# Minibinder variants against ribonuclease VapC

The target is bacterial ribonuclease VapC.

Target sequence: MKLQKIVVDTSVIVKWLVTDNELYVNKAQQLLKDAIKGKITLLAPSLARYELGNSIVKRKMELPFAFDALATSYKAPVNFINETEDLALLTYRIAHEYGITYYDASFIALAREEGDVLITDNPKHQAKIKEVKVVALKDY

Starting binder sequence: SFIEKIRAHHRNLKAMVAKFADEPEVVAYIRSVAVGFFDRQAKRIKPGSPDWLEVQAQRAEFQ

Co-folded model of the target and the binder:
Amino acid sequence: MKLQKIVVDTSVIVKWLVTDNELYVNKAQQLLKDAIKGKITLLAPSLARYELGNSIVKRKMELPFAFDALATSYKAPVNFINETEDLALLTYRIAHEYGITYYDASFIALAREEGDVLITDNPKHQAKIKEVKVVALKDY
Amino acid sequence: SFIEKIRAHHRNLKAMVAKFADEPEVVAYIRSVAVGFFDRQAKRIKPGSPDWLEVQAQRAEFQ
Repeated sequence: MKLQKIVVDTSVIVKWLVTDNELYVNKAQQLLKDAIKGKITLLAPSLARYELGNSIVKRKMELPFAFDALATSYKAPVNFINETEDLALLTYRIAHEYGITYYDASFIALAREEGDVLITDNPKHQAKIKEVKVVALKDY
Repeated sequence: SFIEKIRAHHRNLKAMVAKFADEPEVVAYIRSVAVGFFDRQAKRIKPGSPDWLEVQAQRAEFQ
């Protein structure tokens, strides 16, 4: 049986690492459970690790708790995918065509090339991209 | 205080285990994350102190 491959962006992953004042925590927990149980495969571009680190920095957490959040991200059931030349060229084409950042395009390119769908907490920018199915976390 | 924040997180971890009590794979994942948390916090506490012993006891609940 072919498992659904879901690309998640940083906004979704963060909900597993920090839970105070976050929305749709139950939906993020369902996604995590499904991945742990092997019902789905979770993907993200390796860039997402840096975005996670920066998100933790912005929260101004006490150092021991920030270290815990970051360390926990390495236990997350997400396959972080390194960029290849082919993926980079696709990423650039998407960024150029839709007028979005290379960083945002990297999640879309991965979803188009390796995944079935992109899940994001906030689909505002991605909703206009016709070549990939984008699902808001709240709708999971 | 530092120890009070650890106690709050301990309660959150226990609640997570209870929420997923009928999902053994998820519980195992939560336990692994919890052990890591307490190990990291214990490094910031004087070994053998009352707070350190409390953290070790909390850790043992998730092993």

All structures and binding outcomes here are computed predictions, with no experimental measurements behind them.

## Variant 1

With K to V at position 19 and E to L at position 25 in place, predicted binding is much weaker than for the starting binder. In binder helix 1, K19 hydrogen-bonds to target N26 and Q29, which valine cannot do, and nearby binder M16 also loses target Q29. Position 25 only grazes the target before and after, so the lost hydrogen bonds are the likelier cause. The starting binder remains the current lead.

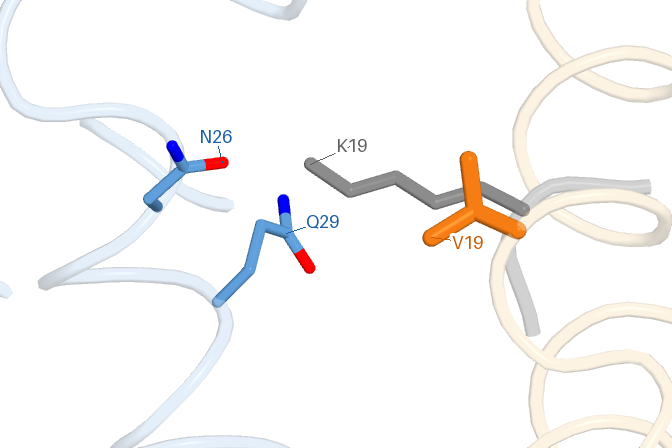
K to V at binder position 19 near target N26 and Q29, with the old side chain gray, the new one orange and target residues blue. The close-ups each come from a single predicted structure, whose polar contacts are dashed; the text goes by what most predictions agree on, which may be fewer bonds.

## Variant 2

This variant carries F to M at position 20, E to D at 23, S to V at 32 and F to L at 37, and its predicted binding trails the current lead's badly. No reliable complex emerges. In the lead, binder F20 rests against target K33, binder E23 pairs with target K33 and K37, binder S32 hydrogen-bonds to target K75, and binder F37 meets target F65 and D68. Blame cannot be assigned among them.

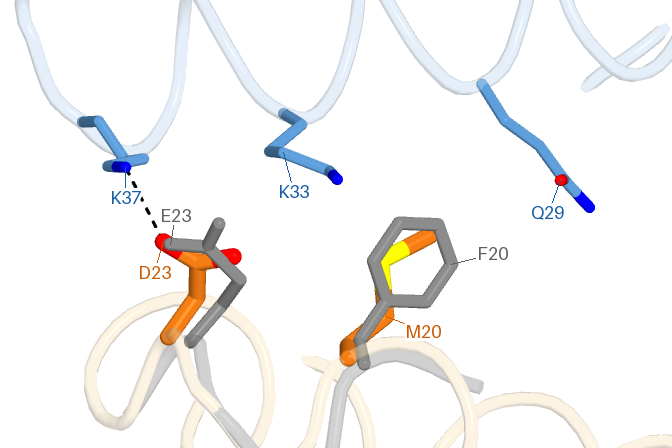
E to D at binder position 23 and F to M at 20, with target Q29, K33 and K37.

## Variant 3

K to R at position 5, K to M at 19, E to W at 23 and Y to W at 29: a large predicted regression from the current lead. The binder has no dependable placement. Methionine cannot replace binder K19's hydrogen bonds, and tryptophan cannot replace the salt bridges of loop residue E23. Either might matter, as might added bulk where binder Y29 lies against target L32, I36 and K75.

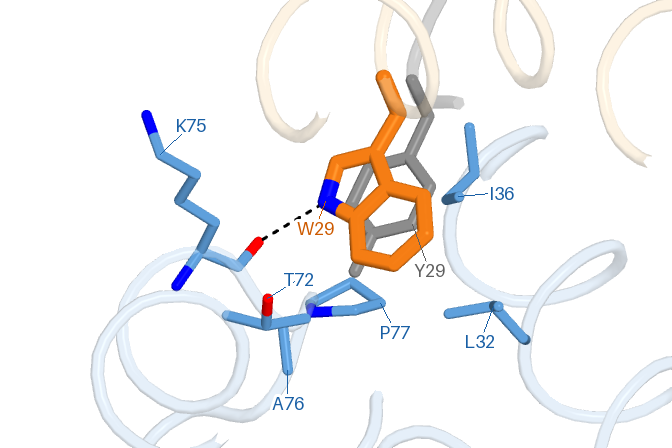
Y to W at binder position 29, with target L32, I36 and K75.

## Variant 4

Against the current lead, the variant with S to D at position 32 wins on predicted affinity. In binder helix 2, serine's hydrogen bond to target K75 gives way to a salt bridge and close packing. A carboxylate complements lysine's positive charge, which probably explains the gain. Binder Q41 also picks up target P64, including a hydrogen bond to its backbone. This variant becomes the lead.

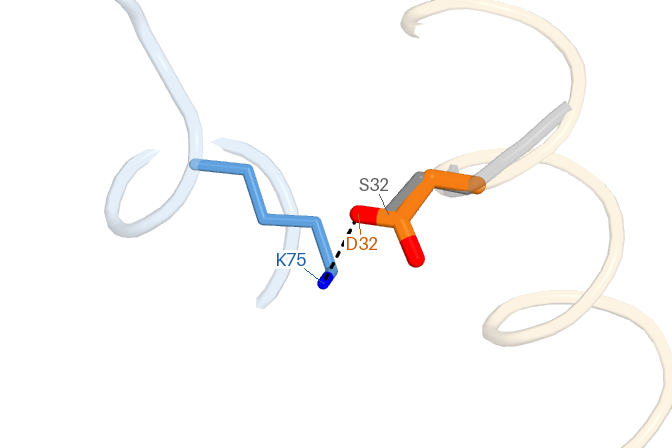
S to D at binder position 32, with target K75.

## Variant 5

With V to A at position 26 in place, modelled binding is far weaker than for the current lead. Valine, early in binder helix 2, sits against target K33, whereas alanine only brushes target I36. Binder Q41 also lets go of target P64. This isolated mutation suggests that valine's branched hydrocarbon fills space that a methyl group cannot. The lead keeps V26.

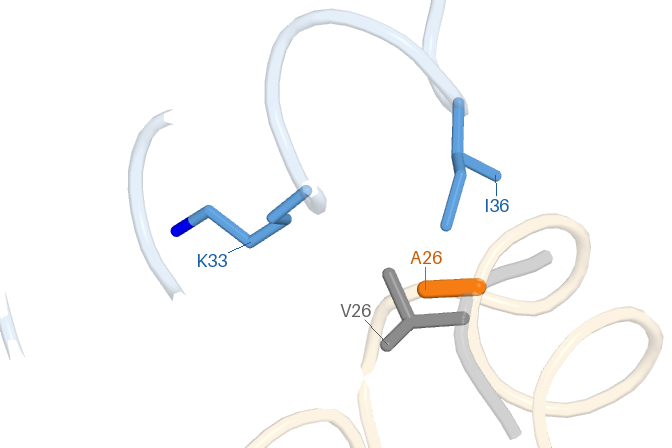
V to A at binder position 26, with target K33 and I36.

## Variant 6

This variant combines N to T at position 12, E to W at 23, V to W at 26 and Y to W at 29, and its computed binding falls far behind the current lead's. No trustworthy binding mode is found. Binder N12 is peripheral, but the other positions face the target patch around K33 and I36. The tryptophans plausibly crowd it while removing binder E23's salt bridges.

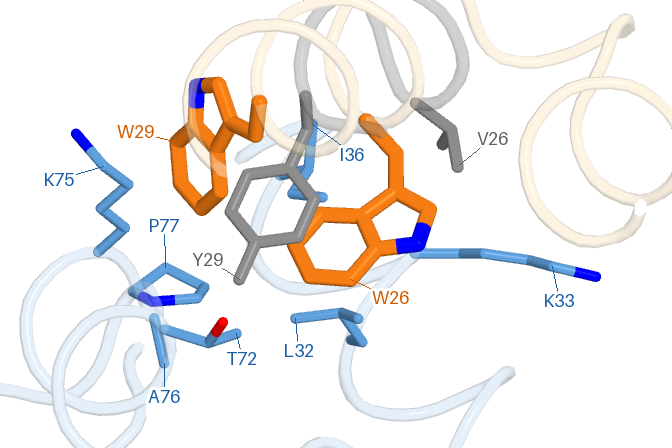
Y to W at binder position 29 and V to W at 26, with target L32, K33, I36 and K75.

## Variant 7

N to S at position 12 and R to L at 44: essentially no predicted change from the current lead. Binder position 12 gives up only a faint touch on target T19. Leucine at 44 leans on target P64 as arginine does, suggesting that this contact needs no charge. Binder V33 gains target K75, while binder Q41 loses target P64. Neither mutation is kept.

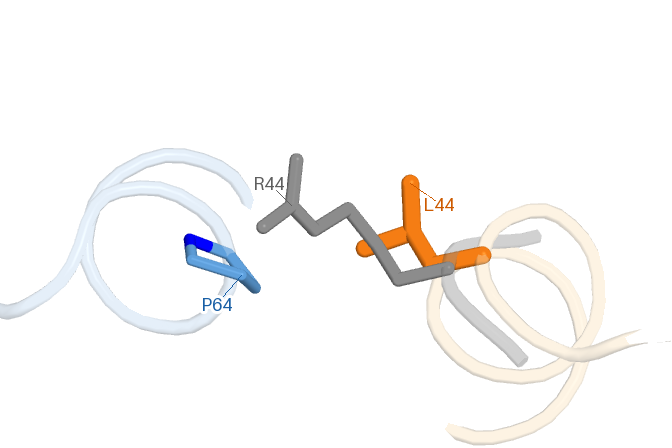
R to L at binder position 44, with target P64.

## Variant 8

Against the current lead, the variant with F to Y at position 2 and Y to E at 29 loses heavily on predicted affinity. Its placement is unresolved. Binder F2 normally covers target P64 and F65, and tyrosine adds a hydroxyl there. Glutamate at 29 puts a charge where a ring meets hydrophobic target L32 and I36. That looks more disruptive, although the mutations are not separated.

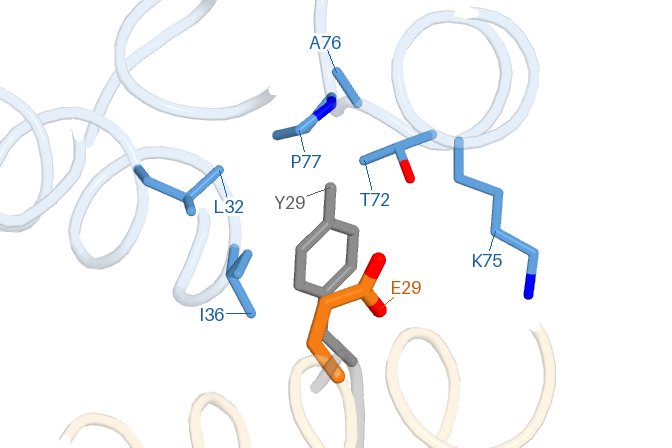
Y to E at binder position 29, with target L32, I36 and K75.

## Variant 9

With K to E at position 5, M to I at 16, F to I at 20 and R to E at 40 in place, predicted binding is much weaker than for the current lead. The charge reversals erase binder K5's salt bridge to target E62 and binder R40's to target D68, and presumably bring repulsion. Neither isoleucine holds onto the target, and binder K19 loses its hydrogen bond to target Q29. A new backbone hydrogen bond between binder D32 and target K75 evidently cannot compensate.

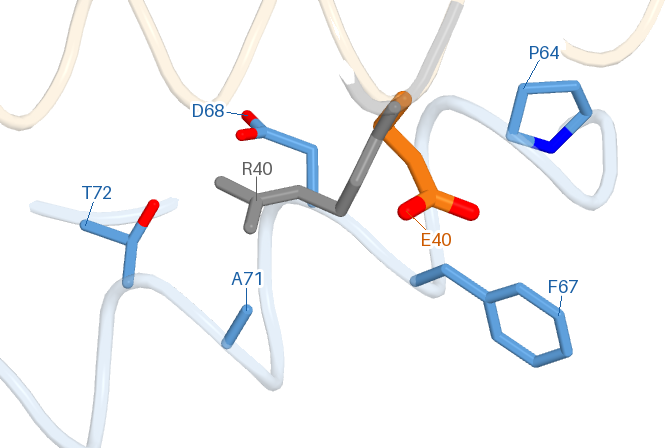
R to E at binder position 40, with target P64, F67 and D68.

## Variant 10

This variant carries N to Y at position 12, E to Y at 25, Y to L at 29 and R to E at 40, and its expected binding trails the current lead's by a wide margin. No credible docked arrangement appears. Binder positions 12 and 25 contribute little contact in the lead. Likelier causes are the missing ring at 29 and an acid again facing target D68.

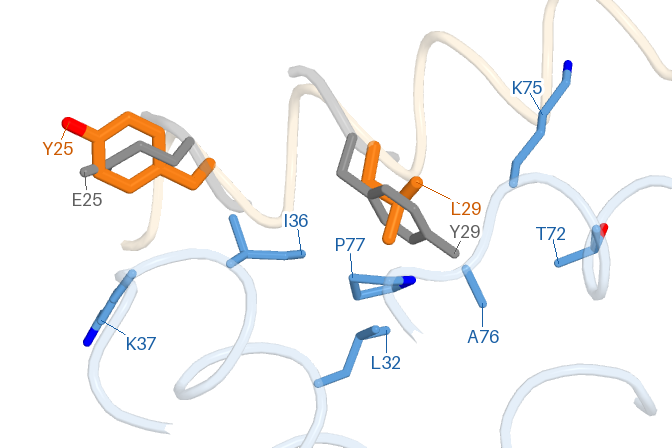
Y to L at binder position 29 and E to Y at 25, with target L32, I36, K37 and K75.

## Variant 11

D to V at position 32 and Q to Y at 41: a predicted regression from the current lead. Valine still touches target K75 but forms no salt bridge. Tyrosine trades the hydrogen bond to target P64's backbone for one to target D68, and also reaches target F65. Binder V33, F37 and R40 each shed some packing. Losing the charge pair is a plausible cause, consistent with variant 4.

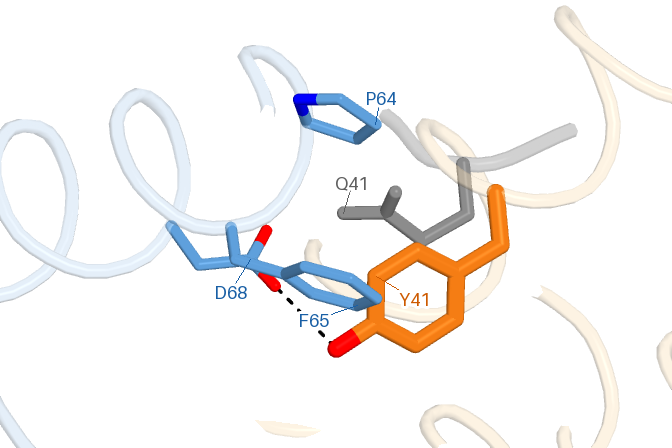
Q to Y at binder position 41, with target P64, F65 and D68.

## Variant 12

Against the current lead, the variant with F to N at position 37 roughly ties on predicted affinity. Asparagine in binder helix 2 stays against target D68 but no longer reaches target F65. Binder I6, H9 and Q41 now contact that ring, perhaps offsetting both this loss and reduced packing elsewhere. The aromatic at 37 appears dispensable, but the lead is unchanged.

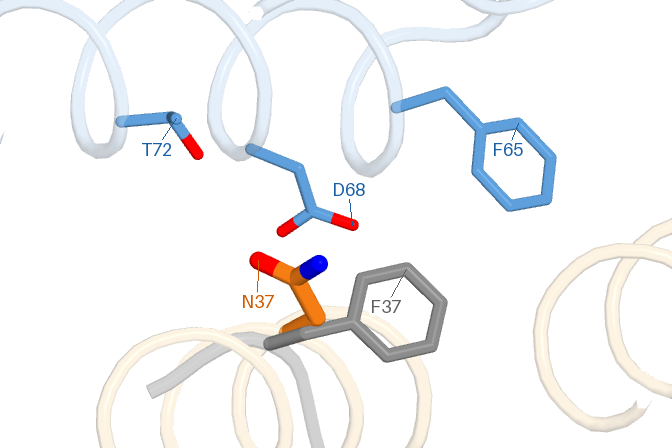
F to N at binder position 37, with target F65 and D68.

## Variant 13

With K to E at position 5 and Y to W at 29 in place, modelled binding is weaker than for the current lead. Tryptophan keeps tyrosine's partners, adds target T72 and hydrogen-bonds to target K75's backbone, so the larger ring can fit. Meanwhile the salt bridge to target E62 disappears, binder F2 loses target F65, and binder R40 loses packing. The charge reversal is the more obvious suspect, though it is not isolated.

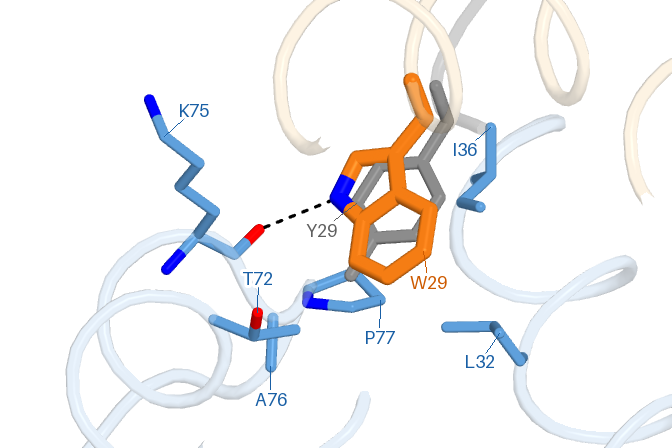
Y to W at binder position 29, with target L32, I36, T72 and K75.

## Variant 14

This variant combines N to A at position 12, E to D at 23, F to N at 37 and Q to E at 41, and its predicted binding surpasses the current lead's. Binder A12 sits clear of the target. The shorter D23 preserves the salt bridges to target K33 and K37, and binder E25 gains one to target K37. Binder I6, H9 and E41 meet target F65 as position 37 withdraws, although E41 lies near the like-charged target D68. No single mutation earns the credit, and all four enter the lead.

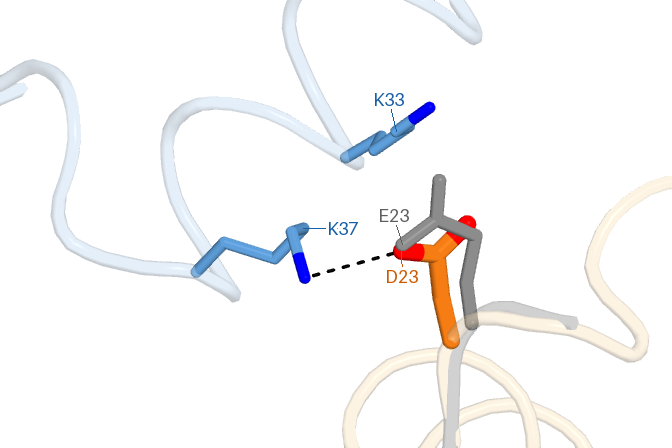
E to D at binder position 23, with target K33 and K37.

## Variant 15

R to Y at position 44 and Q to M at 58: a predicted improvement on the current lead. Tyrosine keeps the contact with target P64, and aromatic rings often stack well against proline. Position 58, in binder helix 3, has no lasting target contact either way. Binder Y29 gains target A76 and binder D32 regains packing against target K75, while binder M16 loses target Q29. These shifts do not identify the responsible mutation. Both are carried forward.

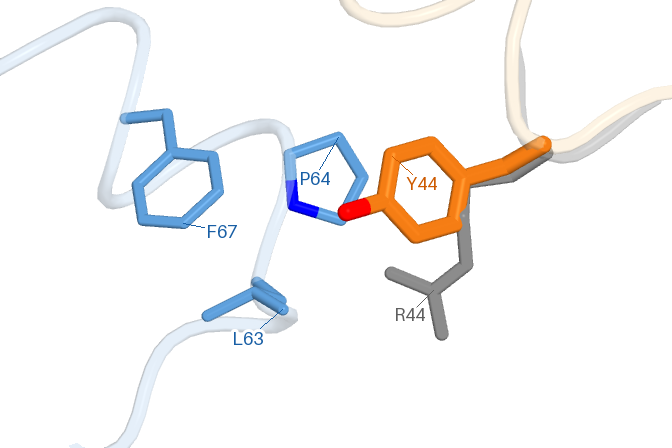
R to Y at binder position 44, with target L63, P64 and F67.

## Variant 16

Against the current lead, the variant with F to K at position 2, K to Y at 5, E to W at 25 and R to Y at 40 loses heavily on predicted affinity. The complex cannot be modelled reliably. Lysine replaces the ring covering target P64 and F65, and the other mutations remove the charges paired with target E62, K37 and D68. The damage is probably shared, and the lead stands.

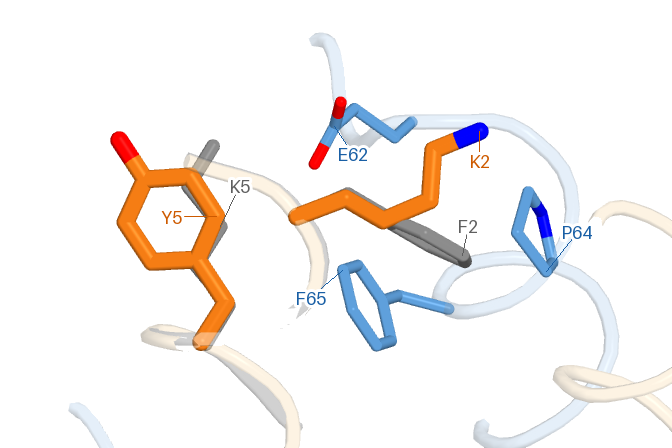
K to Y at binder position 5 and F to K at 2, overlaid on the earlier design's pose with target E62, P64 and F65.

## Final design

Variant 15 is the best overall, with a confidently modelled interface and far better predicted binding than the start. It carries the mutations from variants 4, 14 and 15.

Final binder sequence: SFIEKIRAHHRALKAMVAKFADDPEVVAYIRDVAVGNFDREAKYIKPGSPDWLEVQAMRAEFQ

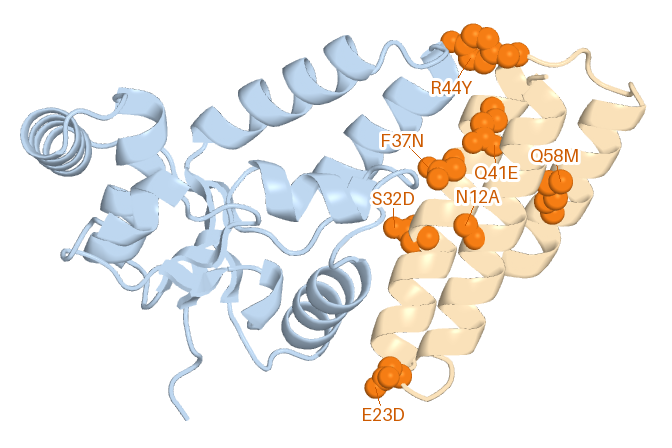
The final complex, with the target pale blue, the binder pale orange and side chains that differ from the start as orange spheres.

## What the predictions favor

The predictions favor complementary charges: binder acids at 23 and 25 facing target K33 and K37, aspartate at 32 facing target K75, and binder K5 and R40 facing target E62 and D68. Binder K19 supplies hydrogen bonds to target N26 and Q29.

They also favor close packing: binder F20 and V26 against target K33, binder Y29 across target L32 and I36, and binder F2 over target P64 and F65. Binder position 44 accepts varied side chains against the proline, with tyrosine in the best design, while 12 tolerates small residues and 37 need not be aromatic.

The clearest single-mutation evidence supports aspartate at 32 and argues against shrinking V26 to alanine. Combined mutations suggest, less firmly, avoiding acids at binder positions 5 and 40, nonpolar replacements at 19, 23 and 32, and loss of the ring at 29.